# Designing a minibinder against the toxin HigB-2

The target is the toxin HigB-2 from Alphaproteobacteria, possibly one domain of it: MQTVAETSLFVKQATALFTDDERRDLIDFLATHPQAGDEIPGAGGVRKLRFGAKGKGKRGGARVIYYWYGDDAPIYALLVYGKNERRI

The starting design is a 90-residue minibinder: MKIEKYNGKTLVEVNENVAILIVELKNGKYHIIIVIGKDFWVSEATKEEVKEFLEKLKDPDTLSRVISLIEKAADSDAKLDIRDLLKEVQ

Predicted complex (target, then binder):
Amino acid sequence: MQTVAETSLFVKQATALFTDDERRDLIDFLATHPQAGDEIPGAGGVRKLRFGAKGKGKRGGARVIYYWYGDDAPIYALLVYGKNERRI
Amino acid sequence: MKIEKYNGKTLVEVNENVAILIVELKNGKYHIIIVIGKDFWVSEATKEEVKEFLEKLKDPDTLSRVISLIEKAADSDAKLDIRDLLKEVQ
């Protein structure tokens, strides 16, 4: 389990999408499964994954962008936004 | 602008939509992570490049130019690198 740090932008976005319990679940998931996301080509250590309550499928997922570079640094939760959010 | 440190790593929060993370790697080099809206970029930088960048960001006019460059890059889907930011700060 690695330490996860959150940017202020991530906190704002996550608070808009999740309850406190769901946000905690996301952070715990990143801390224990940092390899779960897909590497973004050319973005050295940045990964993306979909996260939501288990069993919710595509409609329940949010896109999570995070930084993980092995044990060189903490995991950084960078961005999270809903699958259907196409606005800024 | 706020500068916060997490376990020797530096987070510069430029405003509520723009953040810059400066991550020291074990090999003595750095990753610079720029985050705006739904966009992000990662660059590798030397200690000297990071030192110059942070010192120059203390100037409000320089900071404004850097924010403008980041916003412009995000609007155009352009690649952005720490060296582009350093050129802007002269």

The site centers on target strands bearing aromatic and aliphatic residues, including I65, Y67, Y76, L78 and L79. Around them lie a helix carrying S8, L9 and K12, and loops containing T7, A43, G44, Y69 and A73.

All structures and binding effects here are computed estimates, not measurements. Each mutant carries swaps in the binder and is compared with the template, the best design so far.

## The binder's strands and the target's tyrosines

Do K9R and K38T together leave the binder's affinity intact? No, predicted affinity actually increases, and this mutant becomes the template.

On binder strand 2, R9 keeps lysine's contacts with target A73 and Y76, gives up P74, and hydrogen-bonds to the backbone of target Y69. In a binder loop, T38 still touches target Y81 but lacks lysine's bond to the E85 backbone. Binder Y6 and N7 also engage the target's D72–P74 loop, while binder K26 and H31 lose contacts. Arginine's new bond may help, but neither swap is tested alone.

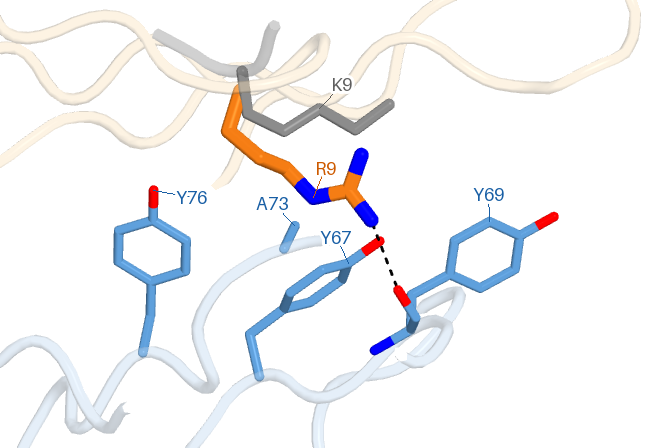
K9R is shown with target Y67, Y69, A73 and Y76, with the old side chain gray, the new one orange and target residues blue. Here and below, any dashes link polar atoms that lie close in one sampled model; the discussion ignores those that don't recur across predictions.

Consider L21F with I36E. Does the pair raise, lower, or preserve binding? It lowers predicted binding sharply, and the template stays.

On binder strand 3, F21 meets target Y67 and Y76 just as leucine does. On strand 4, E36 loses isoleucine's marginal contact with target L9. The rigid ring may fit poorly against the tyrosines, or the new charge may disturb the binder's sheet.

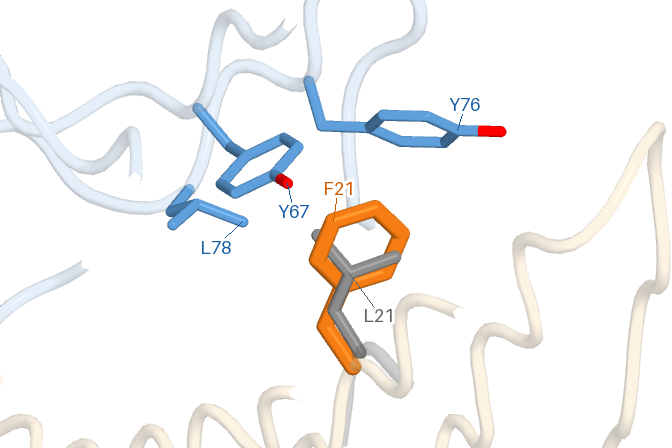
L21F is shown with target Y67, Y76 and L78.

Gain, loss or no change from V23I? A predicted loss, so valine stays.

Both side chains rest against target Y67 from binder strand 3, and binder L11 even gains a contact with target T7. The contacts do not explain the loss, though isoleucine's extra carbon may crowd a snug fit.

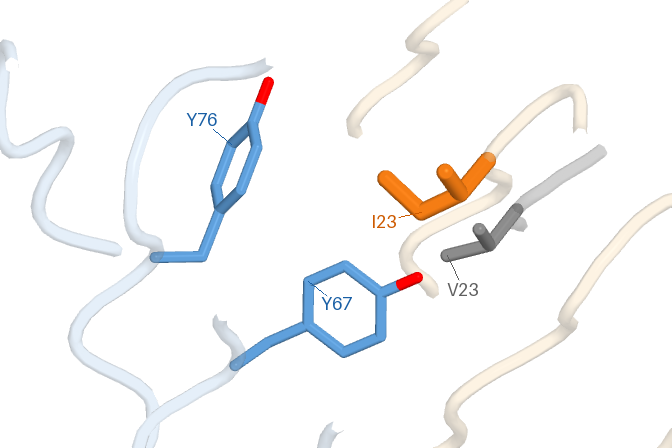
V23I is shown with target Y67 and Y76.

Does E13N make this a weaker binder? No, a stronger one in the prediction, and it becomes the template.

On binder strand 2, asparagine keeps glutamate's hydrogen bond to the backbone of target S8 and also nestles against that residue. Binder L21 gains contact with target L78. A shorter, neutral amide plausibly fits better at the start of the target helix.

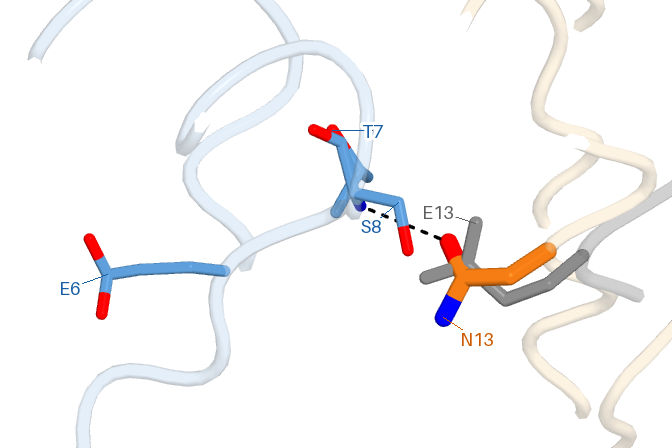
E13N is shown with target E6, T7 and S8.

Do H31R and D39V leave affinity where it is? No, computed affinity rises, and both swaps join the template.

On binder strand 4, H31 only grazes target A43 and G44. The longer R31 lies against target G44 and hydrogen-bonds to its backbone and to Y67, although binder R9 loses a contact with that tyrosine. Binder position 39, on strand 5, scarcely reaches target L79 before or after. Arginine's reach and hydrogen-bond donors offer a plausible explanation, but V39 could also contribute.

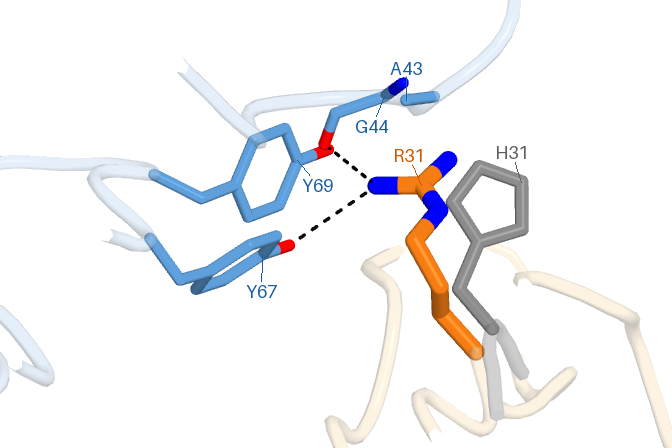
H31R is shown with target A43, G44, Y67 and Y69.

Consider R9M with V23I. Is binding raised, lowered, or preserved? It is predicted to be lowered, and neither swap is kept.

Binder M9 touches target Y67, A73 and Y76, but its side chain cannot donate arginine's hydrogen bond to the Y69 backbone. Binder I23 still meets target Y67. Since V23I alone fares worse on an earlier template, the cost of methionine is uncertain.

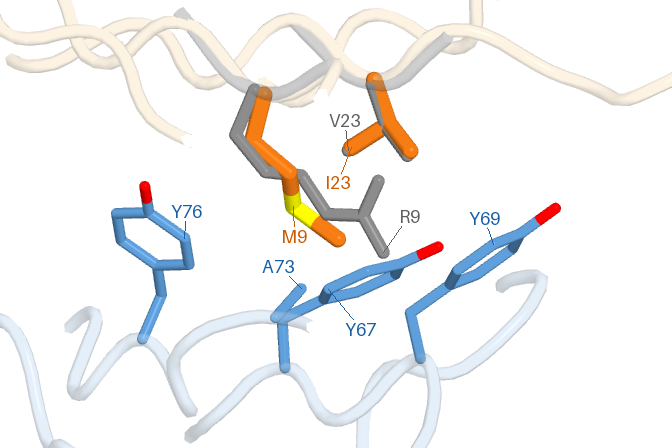
R9M and V23I are shown with target Y67, Y69, A73 and Y76.

Gain, loss or no change from L21Y with R31Q? A large modelled loss, so the template stands.

Binder Y21 remains against target Y67 and Y76. Binder Q31 bonds to the backbones of target A43 and G44 but lacks arginine's bond to Y67. Binder R9, N13 and V35 also lose packing, which suggests that the bulkier ring, the shorter amide or both unsettle the wider interface.

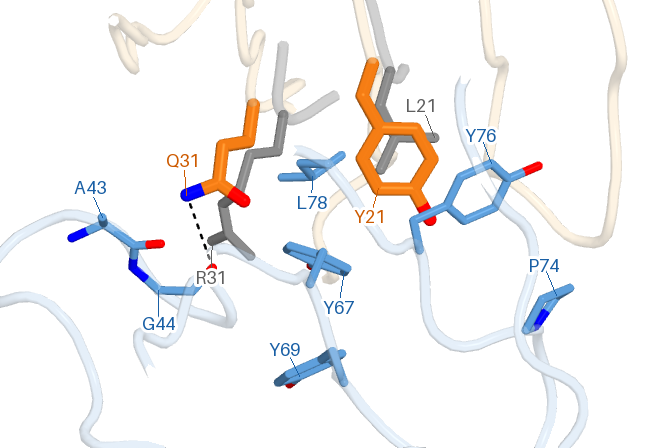
R31Q and L21Y are shown with target residues including A43, G44, Y67 and Y76.

## The target's helix and the neighboring strands

Do E16M and V35A make this a weaker binder? No, predicted binding is about the same, and the template is retained.

In a binder loop, M16 touches target K12 but forfeits glutamate's salt bridge. On strand 4, valine's packing against target L9, L78 and L79 shrinks to alanine's faint contact with L9 and L79. Neither interaction appears essential.

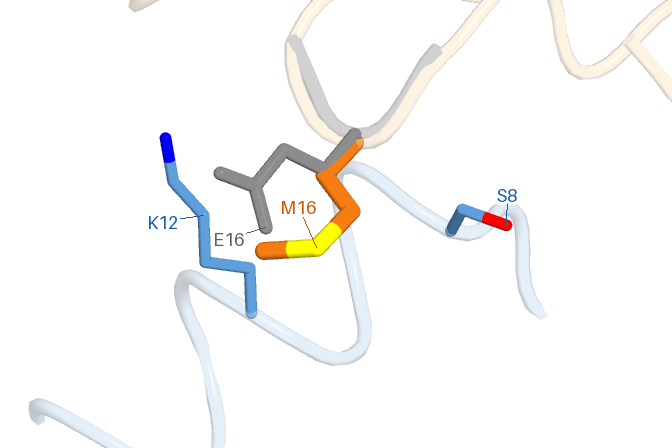
E16M is shown with target S8 and K12.

Do E16D and I36M leave affinity intact? Yes, computed affinity is essentially intact, though neither swap is adopted.

Binder D16 keeps the negative charge but, being shorter, loses the salt bridge to target K12. Binder M36 only brushes target L9, as isoleucine does. Both positions seem peripheral.

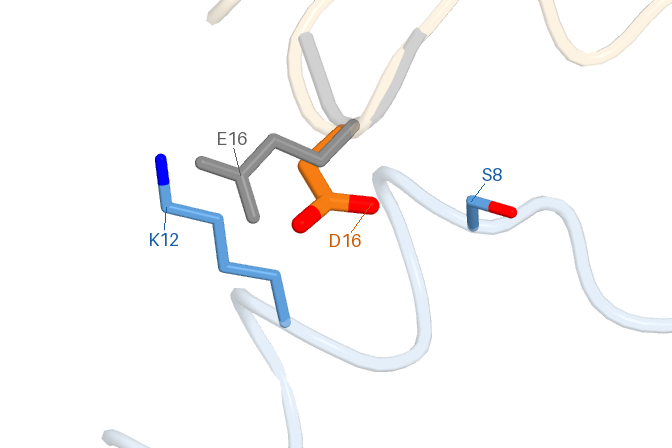
E16D is shown with target S8 and K12.

Consider R9H with L21K. Do they raise, lower, or preserve binding? They lower it greatly in the prediction and are discarded.

Binder H9 contacts target Y67, A73 and Y76 without arginine's bond to the Y69 backbone. Binder K21 keeps leucine's partners, target Y67 and Y76, but brings a charge into a largely nonpolar patch. Shielding that charge from water may be costly, as may the lost bond.

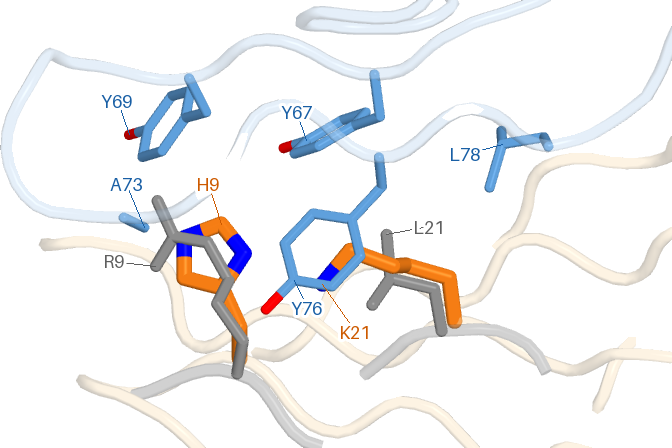
R9H and L21K are shown with target Y67, Y69, A73, Y76 and L78.

Gain, loss or no change from E16K? No appreciable change is predicted, so glutamate stays.

The salt bridge disappears, and binder K16 only skims target S8, L9 and K12. That even a charge reversal is tolerated suggests an exposed ion pair, whose benefit is largely offset by competition from water.

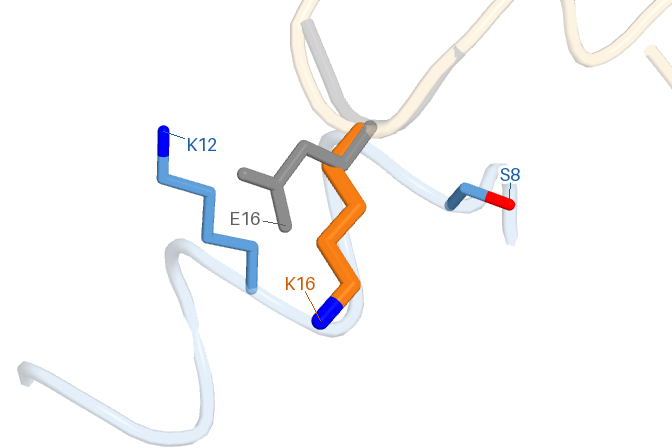
E16K is shown with target S8 and K12.

Do A19W and L21M make this a weaker binder? Yes, a far weaker one as modelled, and the template stays.

On binder strand 3, W19 keeps alanine's contact with target T7 and adds packing and a hydrogen bond to S8. However, binder N13 loses its hold on target S8, and binder L11 leaves target T7. Binder M21 retains target Y67 and Y76. Tryptophan may displace useful neighbors, and flexible methionine may fit less well than leucine.

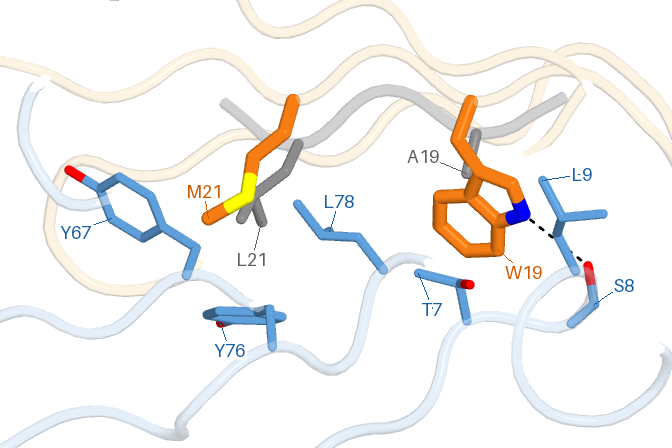
L21M and A19W are shown with target T7, S8, L9, Y67, Y76 and L78.

Do E16D and L25I leave affinity intact? Yes, expected affinity holds, and the template is unchanged.

Binder D16 again gives up the salt bridge to target K12. At binder position 25, on strand 3, neither leucine nor isoleucine makes lasting contact with the target, so this conservative swap presumably has little to disturb.

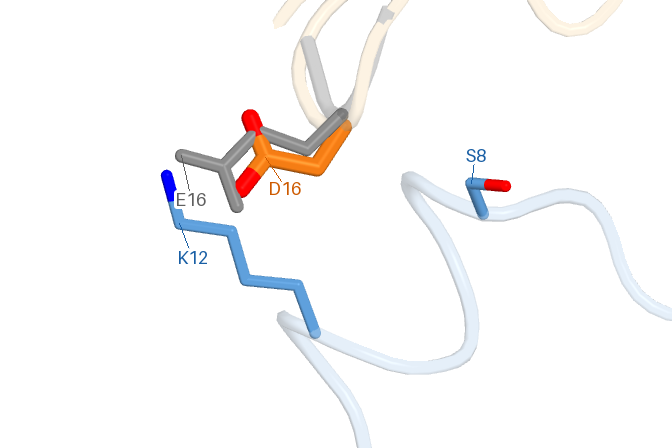
E16D is shown with target S8 and K12.

Consider E16R. Does it raise, lower, or preserve binding? It roughly preserves predicted binding and is not carried forward.

Binder R16 still lies against target K12, though two positive side chains cannot form a salt bridge. Their flexibility may let the charged tips stay apart in water.

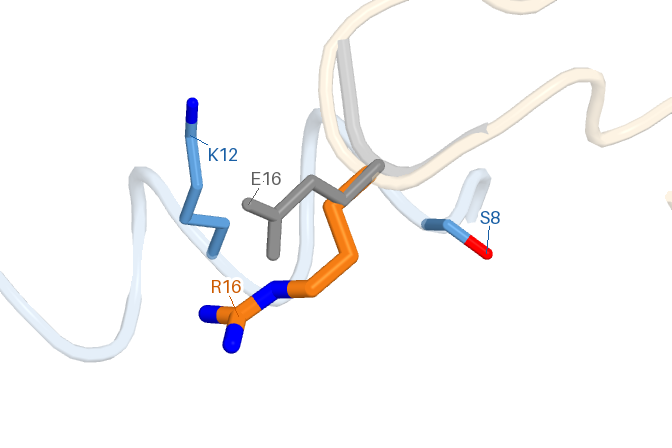
E16R is shown with target S8 and K12.

Gain, loss or no change from L11K? A large predicted loss, so leucine stays.

On binder strand 2, L11 sits against target T7 and Y76. Lysine keeps both partners and adds a hydrogen bond to the backbone of target E6, while binder E16 loses packing against target K12. The new bond probably cannot repay the cost of replacing a branched, hydrophobic side chain with a charged one.

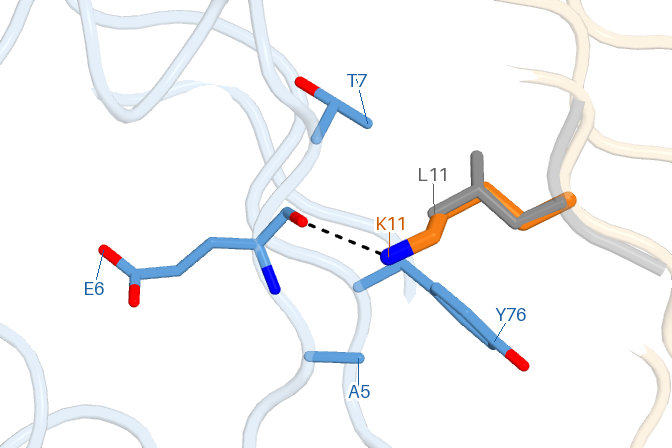
L11K is shown with target A5, E6, T7 and Y76.

Does E16D alone make this a weaker binder? No, modelled binding is about the same, and the template stands.

Here binder D16 touches target K12 without a salt bridge. Binder N17 loses its hydrogen bond to target K12, and binder V35 its contact with target L9. These contacts along the helix apparently contribute little.

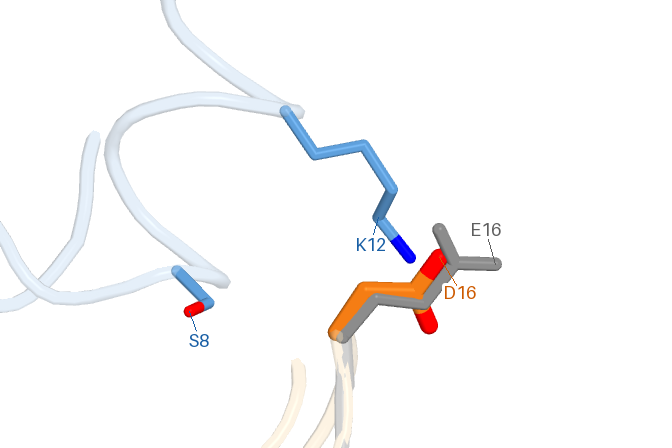
E16D is shown with target S8 and K12.

## The target's loops and the patch around L78

Do N7G and V35A leave affinity intact? Yes, predicted affinity is much the same, and neither swap is kept.

In a binder loop, G7 loses asparagine's hydrogen bond to the backbone of target D72. Binder A35 again gives up most of valine's contact with target L9, L78 and L79. Both original side chains look dispensable, although opposing effects could cancel.

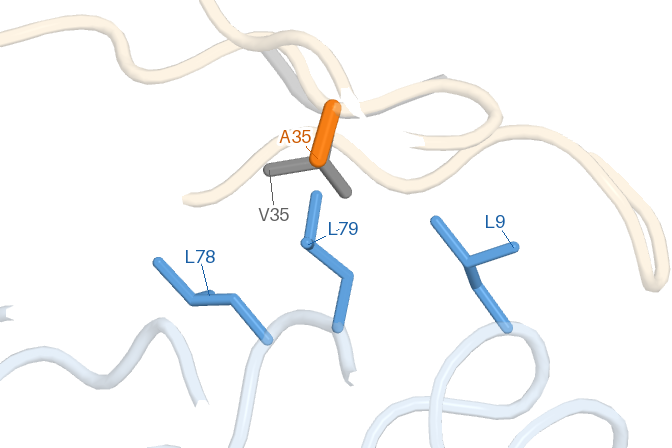
V35A is shown with target L9, L78 and L79.

Consider A19L with L21I. Does the pair raise, lower, or preserve binding? It lowers computed binding steeply, and the template stays.

Binder L19 touches target T7 as alanine does, but binder I21 loses target Y67 and Y76 and only grazes L78. Binder Y6 also loses target A73 and P74, and binder L11 loses target T7. Isoleucine branches closer to the backbone than leucine, which may spoil the fit, and added bulk at position 19 may share the blame.

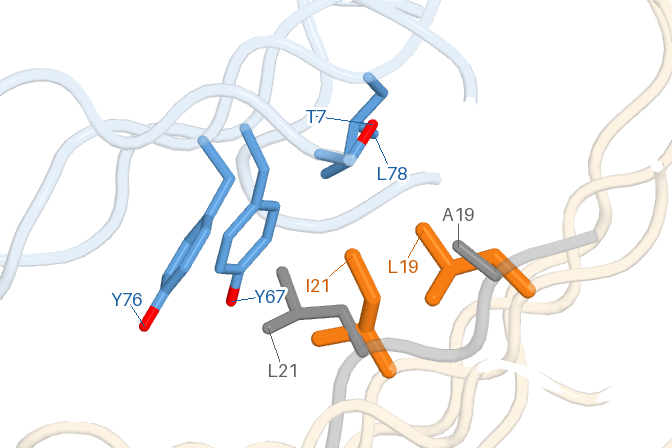
L21I and A19L are shown with target T7, Y67, Y76 and L78.

## The whole interface

The best design carries K9R, E13N, H31R, K38T and D39V. It is predicted to bind far better than the start, with a confidently modelled interface.

Its sequence is: MKIEKYNGRTLVNVNENVAILIVELKNGKYRIIIVIGTVFWVSEATKEEVKEFLEKLKDPDTLSRVISLIEKAADSDAKLDIRDLLKEVQ

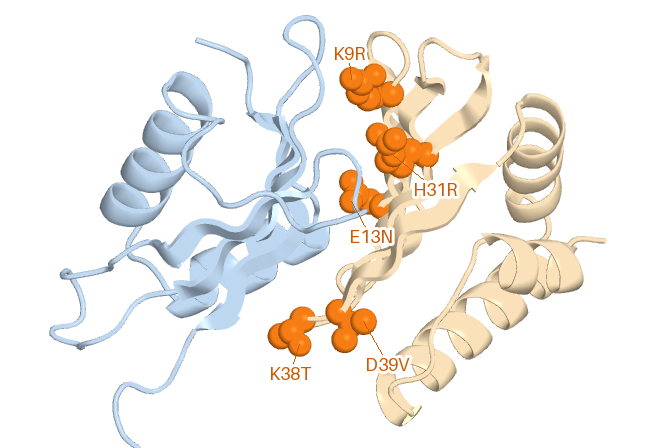
The final complex shows the target in pale blue and the binder in pale orange, with side chains that differ from the start as orange spheres.

The predictions favor a closely fitted aliphatic surface over target Y67, Y76 and T7, supplied by binder L11, A19, L21 and V23. Single swaps argue against lysine at 11 and isoleucine at 23. Every mutant that replaces L21 or enlarges A19 fares far worse, although each carries two swaps.

Around that center, they favor side chains that hydrogen-bond to the target's backbone: binder R9 to target Y69, binder N13 to target S8, and binder R31 to target G44. Only N13's benefit is isolated, since the arginines arrive with T38 and V39. Binder position 16 accepts either charge or none, and positions 7 and 35 tolerate smaller residues.

By these predictions, a binder should keep those backbone bonds and avoid new charge, extra bulk or altered branching in its hydrophobic center.